Student: The target is the molybdopterin synthase sulfur carrier subunit from Corynebacterium: MTTIRYFAAAADAVGLAEEPVKVDETTTLAELREQVLHTHPHARAVLEQCAIFVDNAQATDRRAPVTSAQSVDFLPPFAGG

The starting design is a 76-residue minibinder: SPREELERALKARERRILRGLQREFKALYRRLAREIREMVGGGAAERLVEELNNTLMTEFIAILSVVRKAREAALQ

Modelled complex:
């Protein structure tokens, strides 16, 4: 079980600070990101701008699997706004 | 239960810390980005400002990890 955490404007837009998500051995960061965007369409603009941290490390390769991740964080850049 | 009430209170405190920290980091970003742009121009400034933003995001997450550990310790 993986927990998605939303910070700052992302939490405000989604309306949740965190939620559980199921991922499997083949789920990539890109796929998880799209799932989150689809689940929260009103927050899409904010979530699209977020840096993503997997287990507290910034994730830059969207094709990489997120299997075994305990947390996936959406943090908007401080430049926005 | 008393444990659930404590956990709820600690999570609320964590959220207050997070919101305050968010405001402080955004203010810091804005001030430092302005200073960097005044010191250098053009593409060099923008690369350094992007580096600043990434550094602040990494530290923000690191700080919250410590606060989470404090909450976990309080629940033991």
């Amino acid at each position: 079980m993986t927990t998605i955490r939303y910070f700052a404007a992302a939490a405000d837009a989604v309306g949740l600070a965190e939620e559980p998500v199921k991922v499997d051995e083949t789920t990539t960061l890109a796929e998880l990101r799209e799932q989150v965007l689809h689940t929260h369409p009103h927050a899409r603009a904010v979530l699209e701008q977020c840096a993503i941290f997997v287990d507290n490390a910034q994730a830059t390769d969207r094709r990489a699997p997120v299997t075994s991740a305990q947390s996936v964080d959406f943090l908007p850049p401080f430049a926005g706004g | 239960s008393p444990r659930e009430e404590l956990e709820r209170a600690l999570k609320a405190r964590e959220r207050r810390i997070l919101r305050g920290l968010q405001r402080e980091f955004k203010a810091l970003y804005r001030r430092l980005a302005r200073e960097i742009r005044e010191m250098v121009g053009g593409g060099a400034a923008e690369r350094l400002v992007e580096e600043l933003n990434n550094t602040l995001m990494t530290e923000f997450i690191a700080i919250l990890s410590v606060v989470r550990k404090a909450r976990e310790a309080a629940l033991q």

Where do they meet?

Tutor: Two binder helices lie against the target's strand residues F7, F53 and L75 and a loop carrying P77, F78 and A79. All structures and outcomes here are computed predictions, not laboratory measurements. Each round edits the best binder so far, called the template.

Student: N53, on binder helix 2, touches target P77 and hydrogen-bonds to the backbone of target F78. Does N53I leave the target bound more firmly?

Tutor: No, less firmly, by prediction. No reliable bound arrangement emerges, perhaps because isoleucine's side chain cannot supply that hydrogen bond.

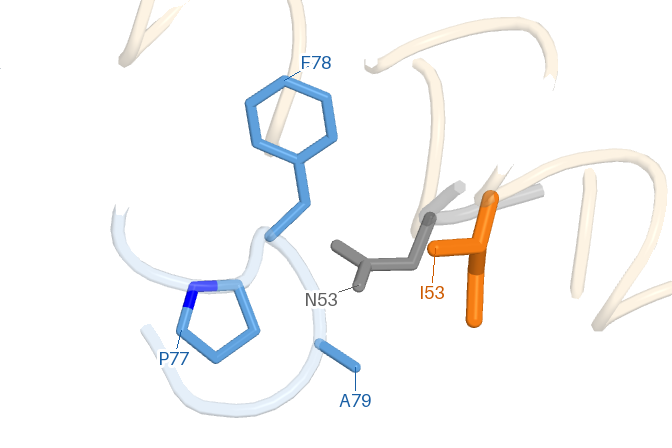
N53I near target P77, F78 and A79, with the old side chain gray, the new one orange and target residues blue. In every panel, a dashed line is a polar contact in that particular model; only those that persist from model to model count as bonds in the text.

Student: M57, on helix 2, rests against target A51, F53, L75, P77 and F78. Would M57S disrupt binding?

Tutor: No, it enhances predicted binding and joins the template. Serine touches only target F53, while binder K26 gains a hydrogen bond to the target's G81 backbone. Methionine may have crowded the interface.

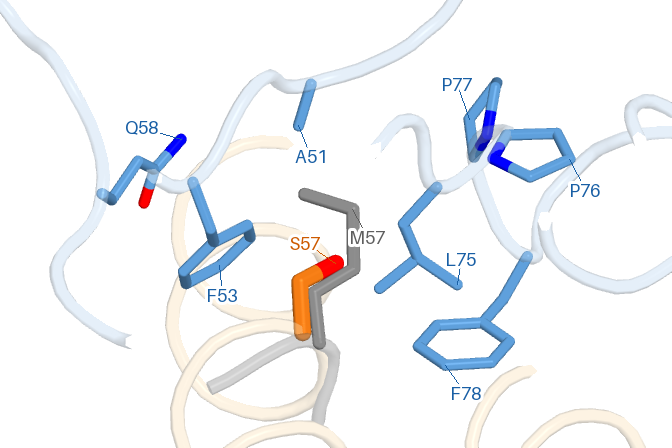
M57S near target F53, L75, P77 and F78.

Student: L64, on helix 2, touches target F7. Tell me whether L64H binds better or worse.

Tutor: Worse, as modelled. Histidine reaches target R5 and F7, but binder L18 loses its contact with F7. A polar ring probably suits that aromatic surface less than leucine does.

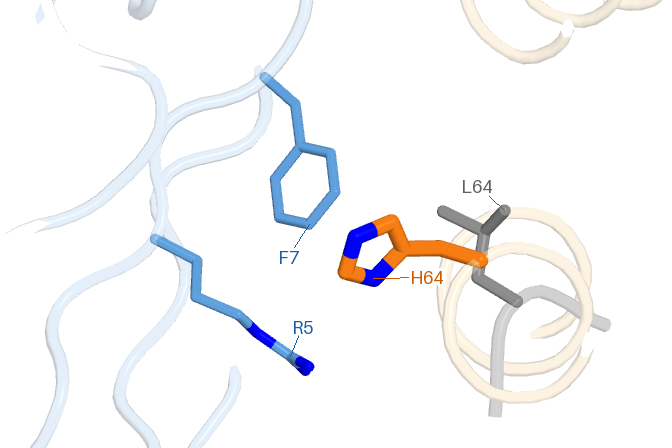
L64H near target R5 and F7.

Student: F60, on helix 2, sits among target F7, L75 and F78. How does F60H change binding?

Tutor: It sharply erodes predicted binding, and the binder finds no dependable placement. This hydrophobic cluster likely needs a larger, less polar ring than histidine's.

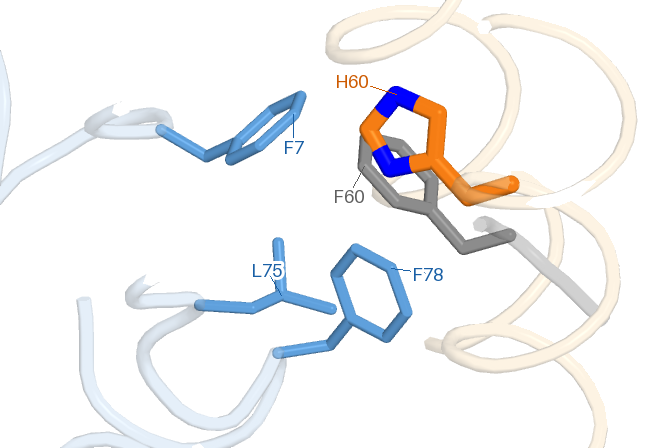
F60H near target F7, L75 and F78.

Student: Evaluate the effect on affinity of L64M, which replaces the leucine against target F7.

Tutor: Predicted affinity decreases. Methionine keeps no consistent contact with the target, suggesting that leucine's branched shape matters as well as its hydrophobicity.

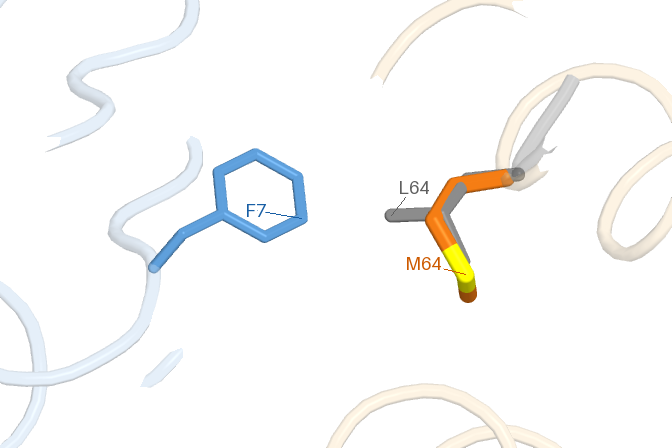
L64M near target F7.

Student: K26, on helix 1, touches target G81 and hydrogen-bonds to the backbone at G80 and G81. Would K26L be a stronger or weaker candidate?

Tutor: Weaker, the prediction suggests. Leucine meets target F78, but that apparently does not make up for the lost bonds to the target's tail.

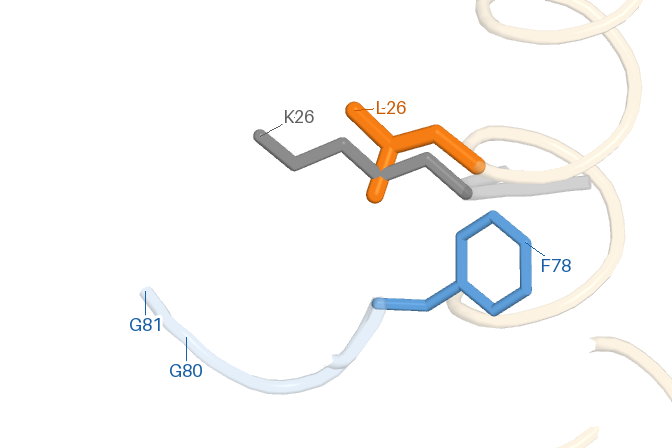
K26L near target F78, G80 and G81.

Student: Q22, on helix 1, contacts target A8. I'm curious whether Q22F holds the target more firmly.

Tutor: Yes, it is predicted to, and the template takes this edit. Phenylalanine keeps target A8 and adds L75 and F78, plausibly extending the hydrophobic core. Binder K26 also gains target F78 and binder L64 gains target R5, while binder I61 loses target F7.

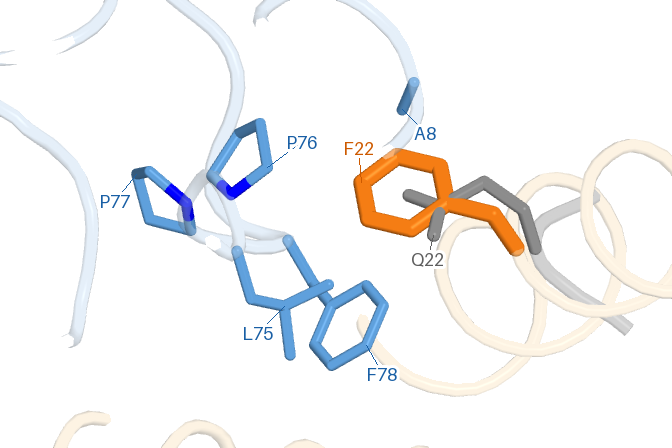
Q22F near target A8, L75 and F78.

Student: Would F60Q, replacing the ring among target F7, L75 and F78, disrupt binding?

Tutor: Yes, modelled binding is severely disrupted. Glutamine retains only F7, and binder F22 and N53 lose target L75 and P77, respectively. Binder N54 gains a hydrogen bond to target Q58, and binder R68 a salt bridge to target E18, but these seem poor compensation for the core packing.

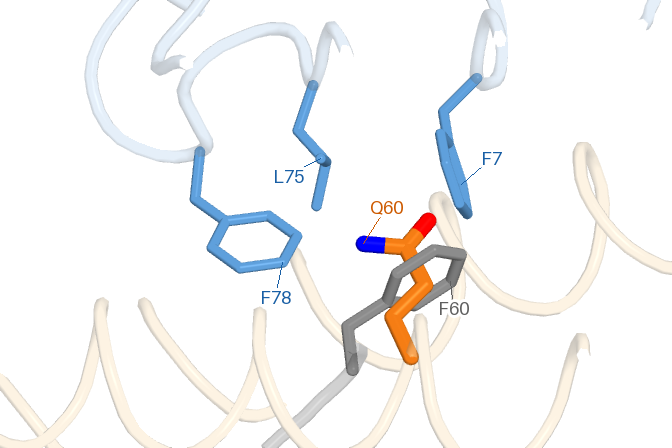
F60Q near target F7, L75 and F78.

Student: In this template, K26 leans on target F78. Does K26M bind better or worse?

Tutor: Neither; predicted binding is about equal, so lysine stays. Methionine keeps the F78 contact, which may be all this template needs there. Binder S65 gains a hydrogen bond to target N56, while binder L64 loses target R5.

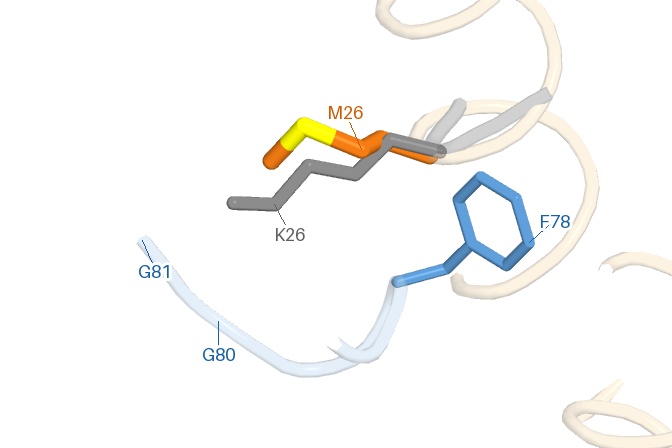
K26M near target F78, G80 and G81.

Student: N53 still touches target P77 and bonds to the F78 backbone. Explain briefly how N53H changes binding.

Tutor: It erodes computed binding. Histidine keeps both interactions and adds packing against target F78, so the contacts do not explain the decline.

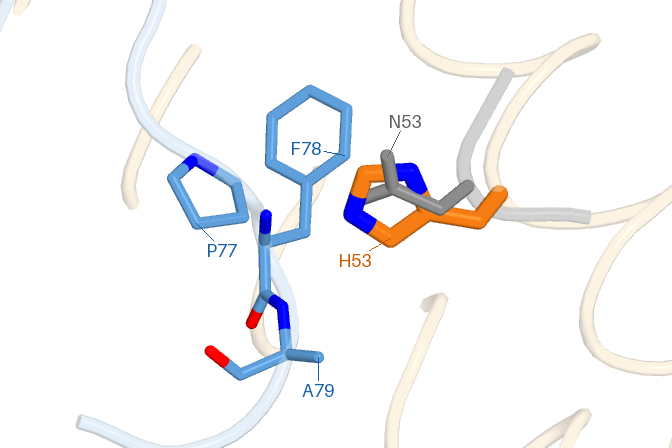
N53H near target P77, F78 and A79.

Student: L18, on helix 1, only grazes target F7. What does L18A do to affinity?

Tutor: Predicted affinity increases, and the edit is carried forward. Alanine settles against target F7, as does binder I61, though binder L64 loses target R5. The smaller side chain may let the helices sit closer to the target.

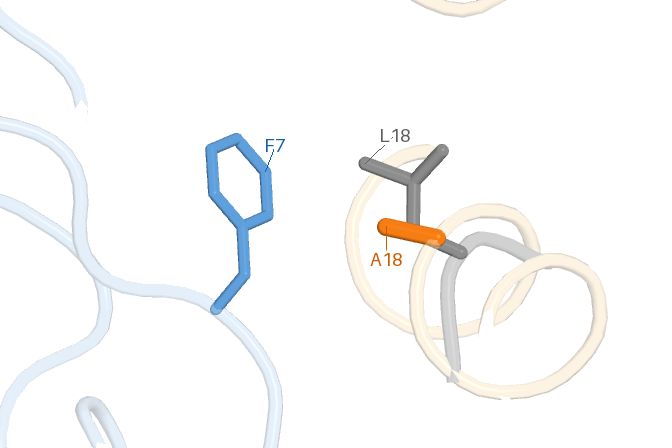
L18A near target F7.

Student: F22 now contacts target A8, L75, P76 and F78. Would F22M make a stronger or weaker candidate?

Tutor: Much weaker, by prediction. Methionine holds only A8 and F78, and binder R19 loses its salt bridge to target D12. A flexible chain probably cannot fill this space as a ring does.

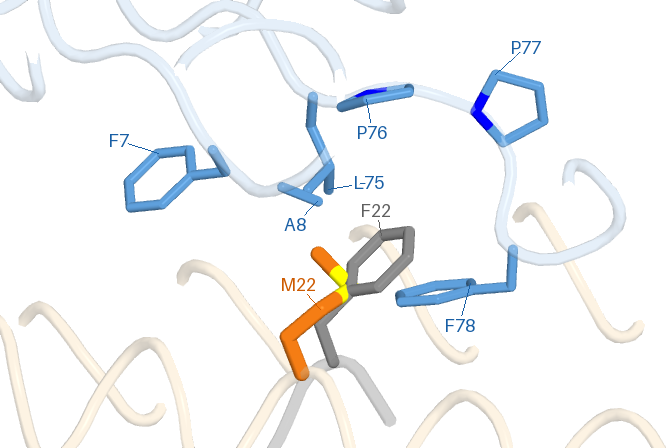
F22M near target A8, L75, P76 and F78.

Student: F22Y adds a hydroxyl to that ring beside target A8, L75, P76 and F78. Is the target bound more firmly?

Tutor: No, about as firmly in the model, so phenylalanine remains. Tyrosine keeps A8, L75 and F78, with backbone hydrogen bonds modelled at target P76 and P77. The shared aromatic ring appears to matter most.

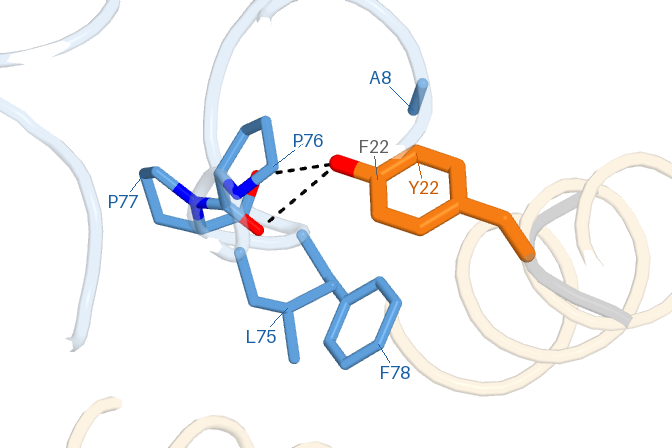
F22Y near target A8, L75, P76, P77 and F78.

Student: N54, on helix 2, just brushes target Q58. Would N54E disrupt binding?

Tutor: No, predicted binding looks undisturbed, and the template stands. Glutamate also hardly reaches Q58, so this position probably contributes little.

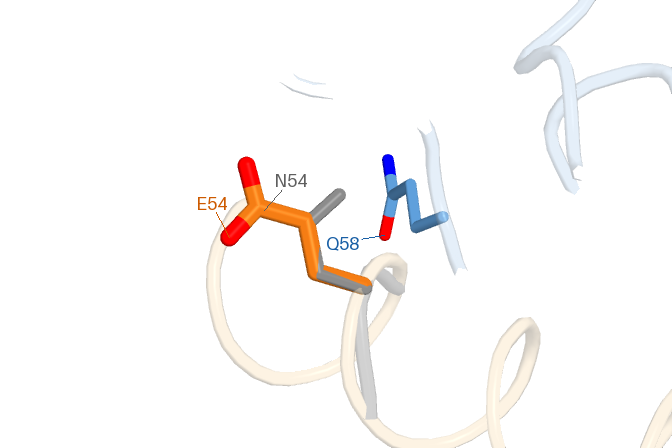
N54E near target Q58.

Student: S57 lies against target F53. Tell me whether S57A binds better or worse.

Tutor: Neither; modelled binding is about equal, and serine stays. Alanine makes the same contact, suggesting that small size matters more than the hydroxyl.

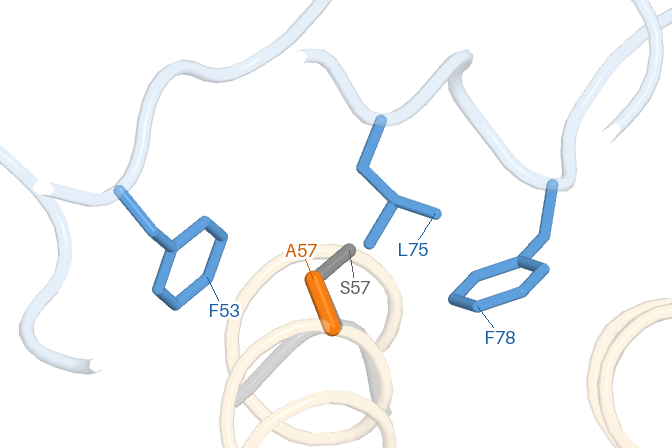
S57A near target F53, L75 and F78.

Student: F22Q puts glutamine back where the ring touches target A8, L75, P76 and F78. How does binding change?

Tutor: It is predicted to erode greatly. Only the A8 contact survives, binder R19 loses its salt bridge to target D12, and binder K26 loses target F78. The ring may steady neighbouring contacts along helix 1.

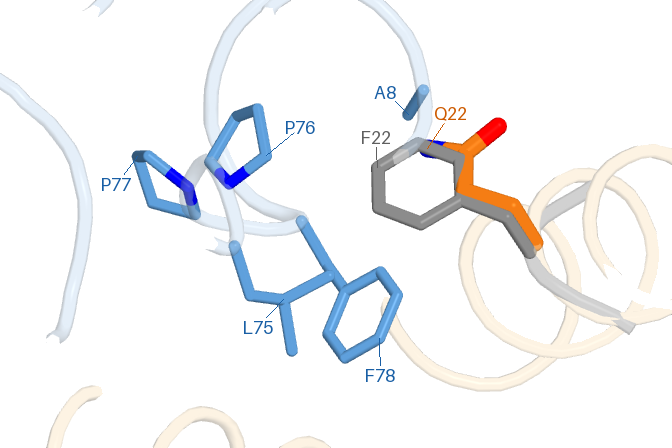
F22Q near target A8, L75, P76 and F78.

Student: Evaluate N53F, which replaces the asparagine touching target P77 and bonding to the F78 backbone.

Tutor: Expected affinity decreases steeply. The ring meets target A51, P77 and F78 but lacks the hydrogen bond. Binder F60 loses target F78 and binder I61 loses target L75, suggesting that the added bulk disturbs the core.

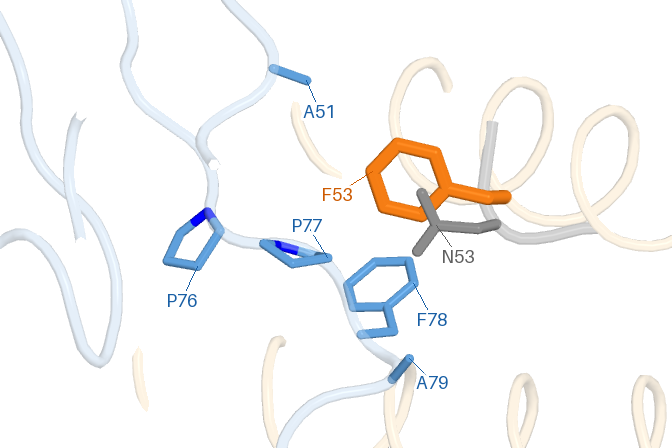
N53F near target A51, P77 and F78.

Student: Would N53D, at that same contact with target P77 and the F78 backbone, be stronger or weaker?

Tutor: Neither; it is predicted to be equivalent, so asparagine stays. Aspartate touches target P77 and F78 and hydrogen-bonds to the backbone at F78 and A79, while binder K26 loses F78. A short polar side chain seems to fit this loop.

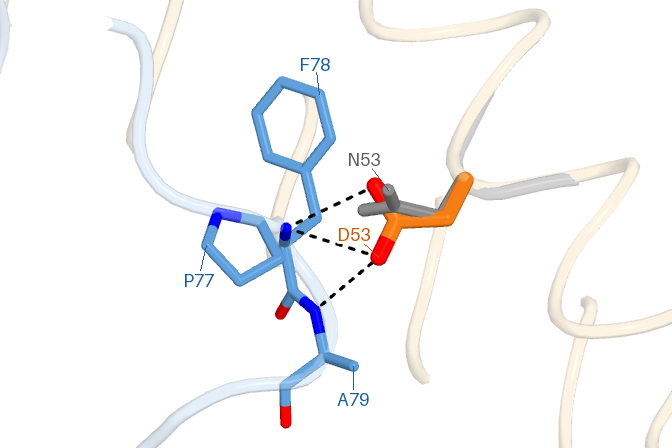
N53D near target P77, F78 and A79.

Student: L64 still rests on target F7. Does L64K hold the target more firmly than the template does?

Tutor: No, less firmly, as computed. Lysine also touches F7, so contacts alone give no reason, though its positive charge may be unwelcome near target R5.

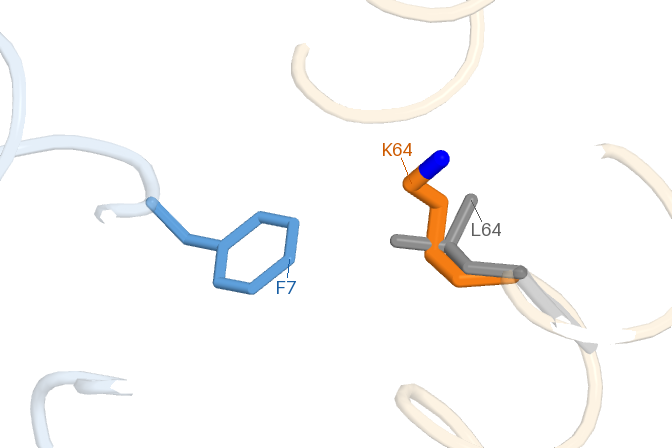
L64K near target F7.

Student: Which design is best overall?

Tutor: The one combining L18A, Q22F and M57S, which is predicted to bind far better than the start: SPREELERALKARERRIARGLFREFKALYRRLAREIREMVGGGAAERLVEELNNTLSTEFIAILSVVRKAREAALQ

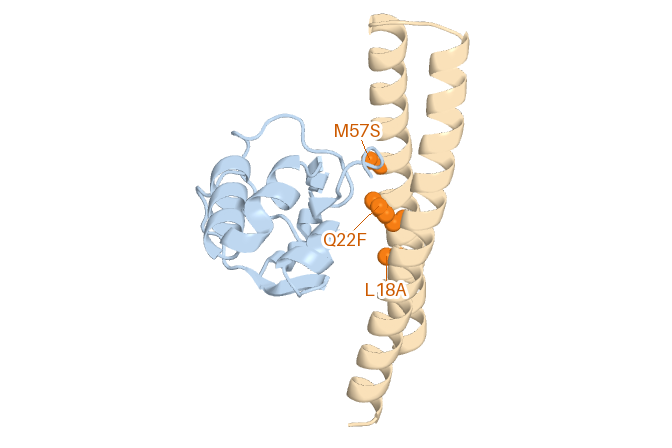
The final complex, with the target pale blue, the binder pale orange and side chains that differ from the start as orange spheres.

Student: What does this target want from a binder?

Tutor: The predictions favor a hydrophobic core over target F7, L75 and F78, built around binder F60 and phenylalanine or tyrosine at 22. Leucine at 64 outperforms histidine, methionine and lysine. Binder F25, Y29, L56 and I61 add packing, though no edit tests them.

Around that core, they favor small binder residues, alanine at 18 and serine or alanine at 57, with asparagine or aspartate at 53 to hydrogen-bond to the target's loop backbone. Position 54 tolerates glutamate. At 26, methionine matches lysine, while leucine falls short in an earlier template.

They disfavor polar replacements at 60, losing the ring at 22, and bulky or nonpolar side chains at 53. Extra contacts alone do not ensure better predicted binding: methionine at 57 touches more of the target than serine does, yet fares worse.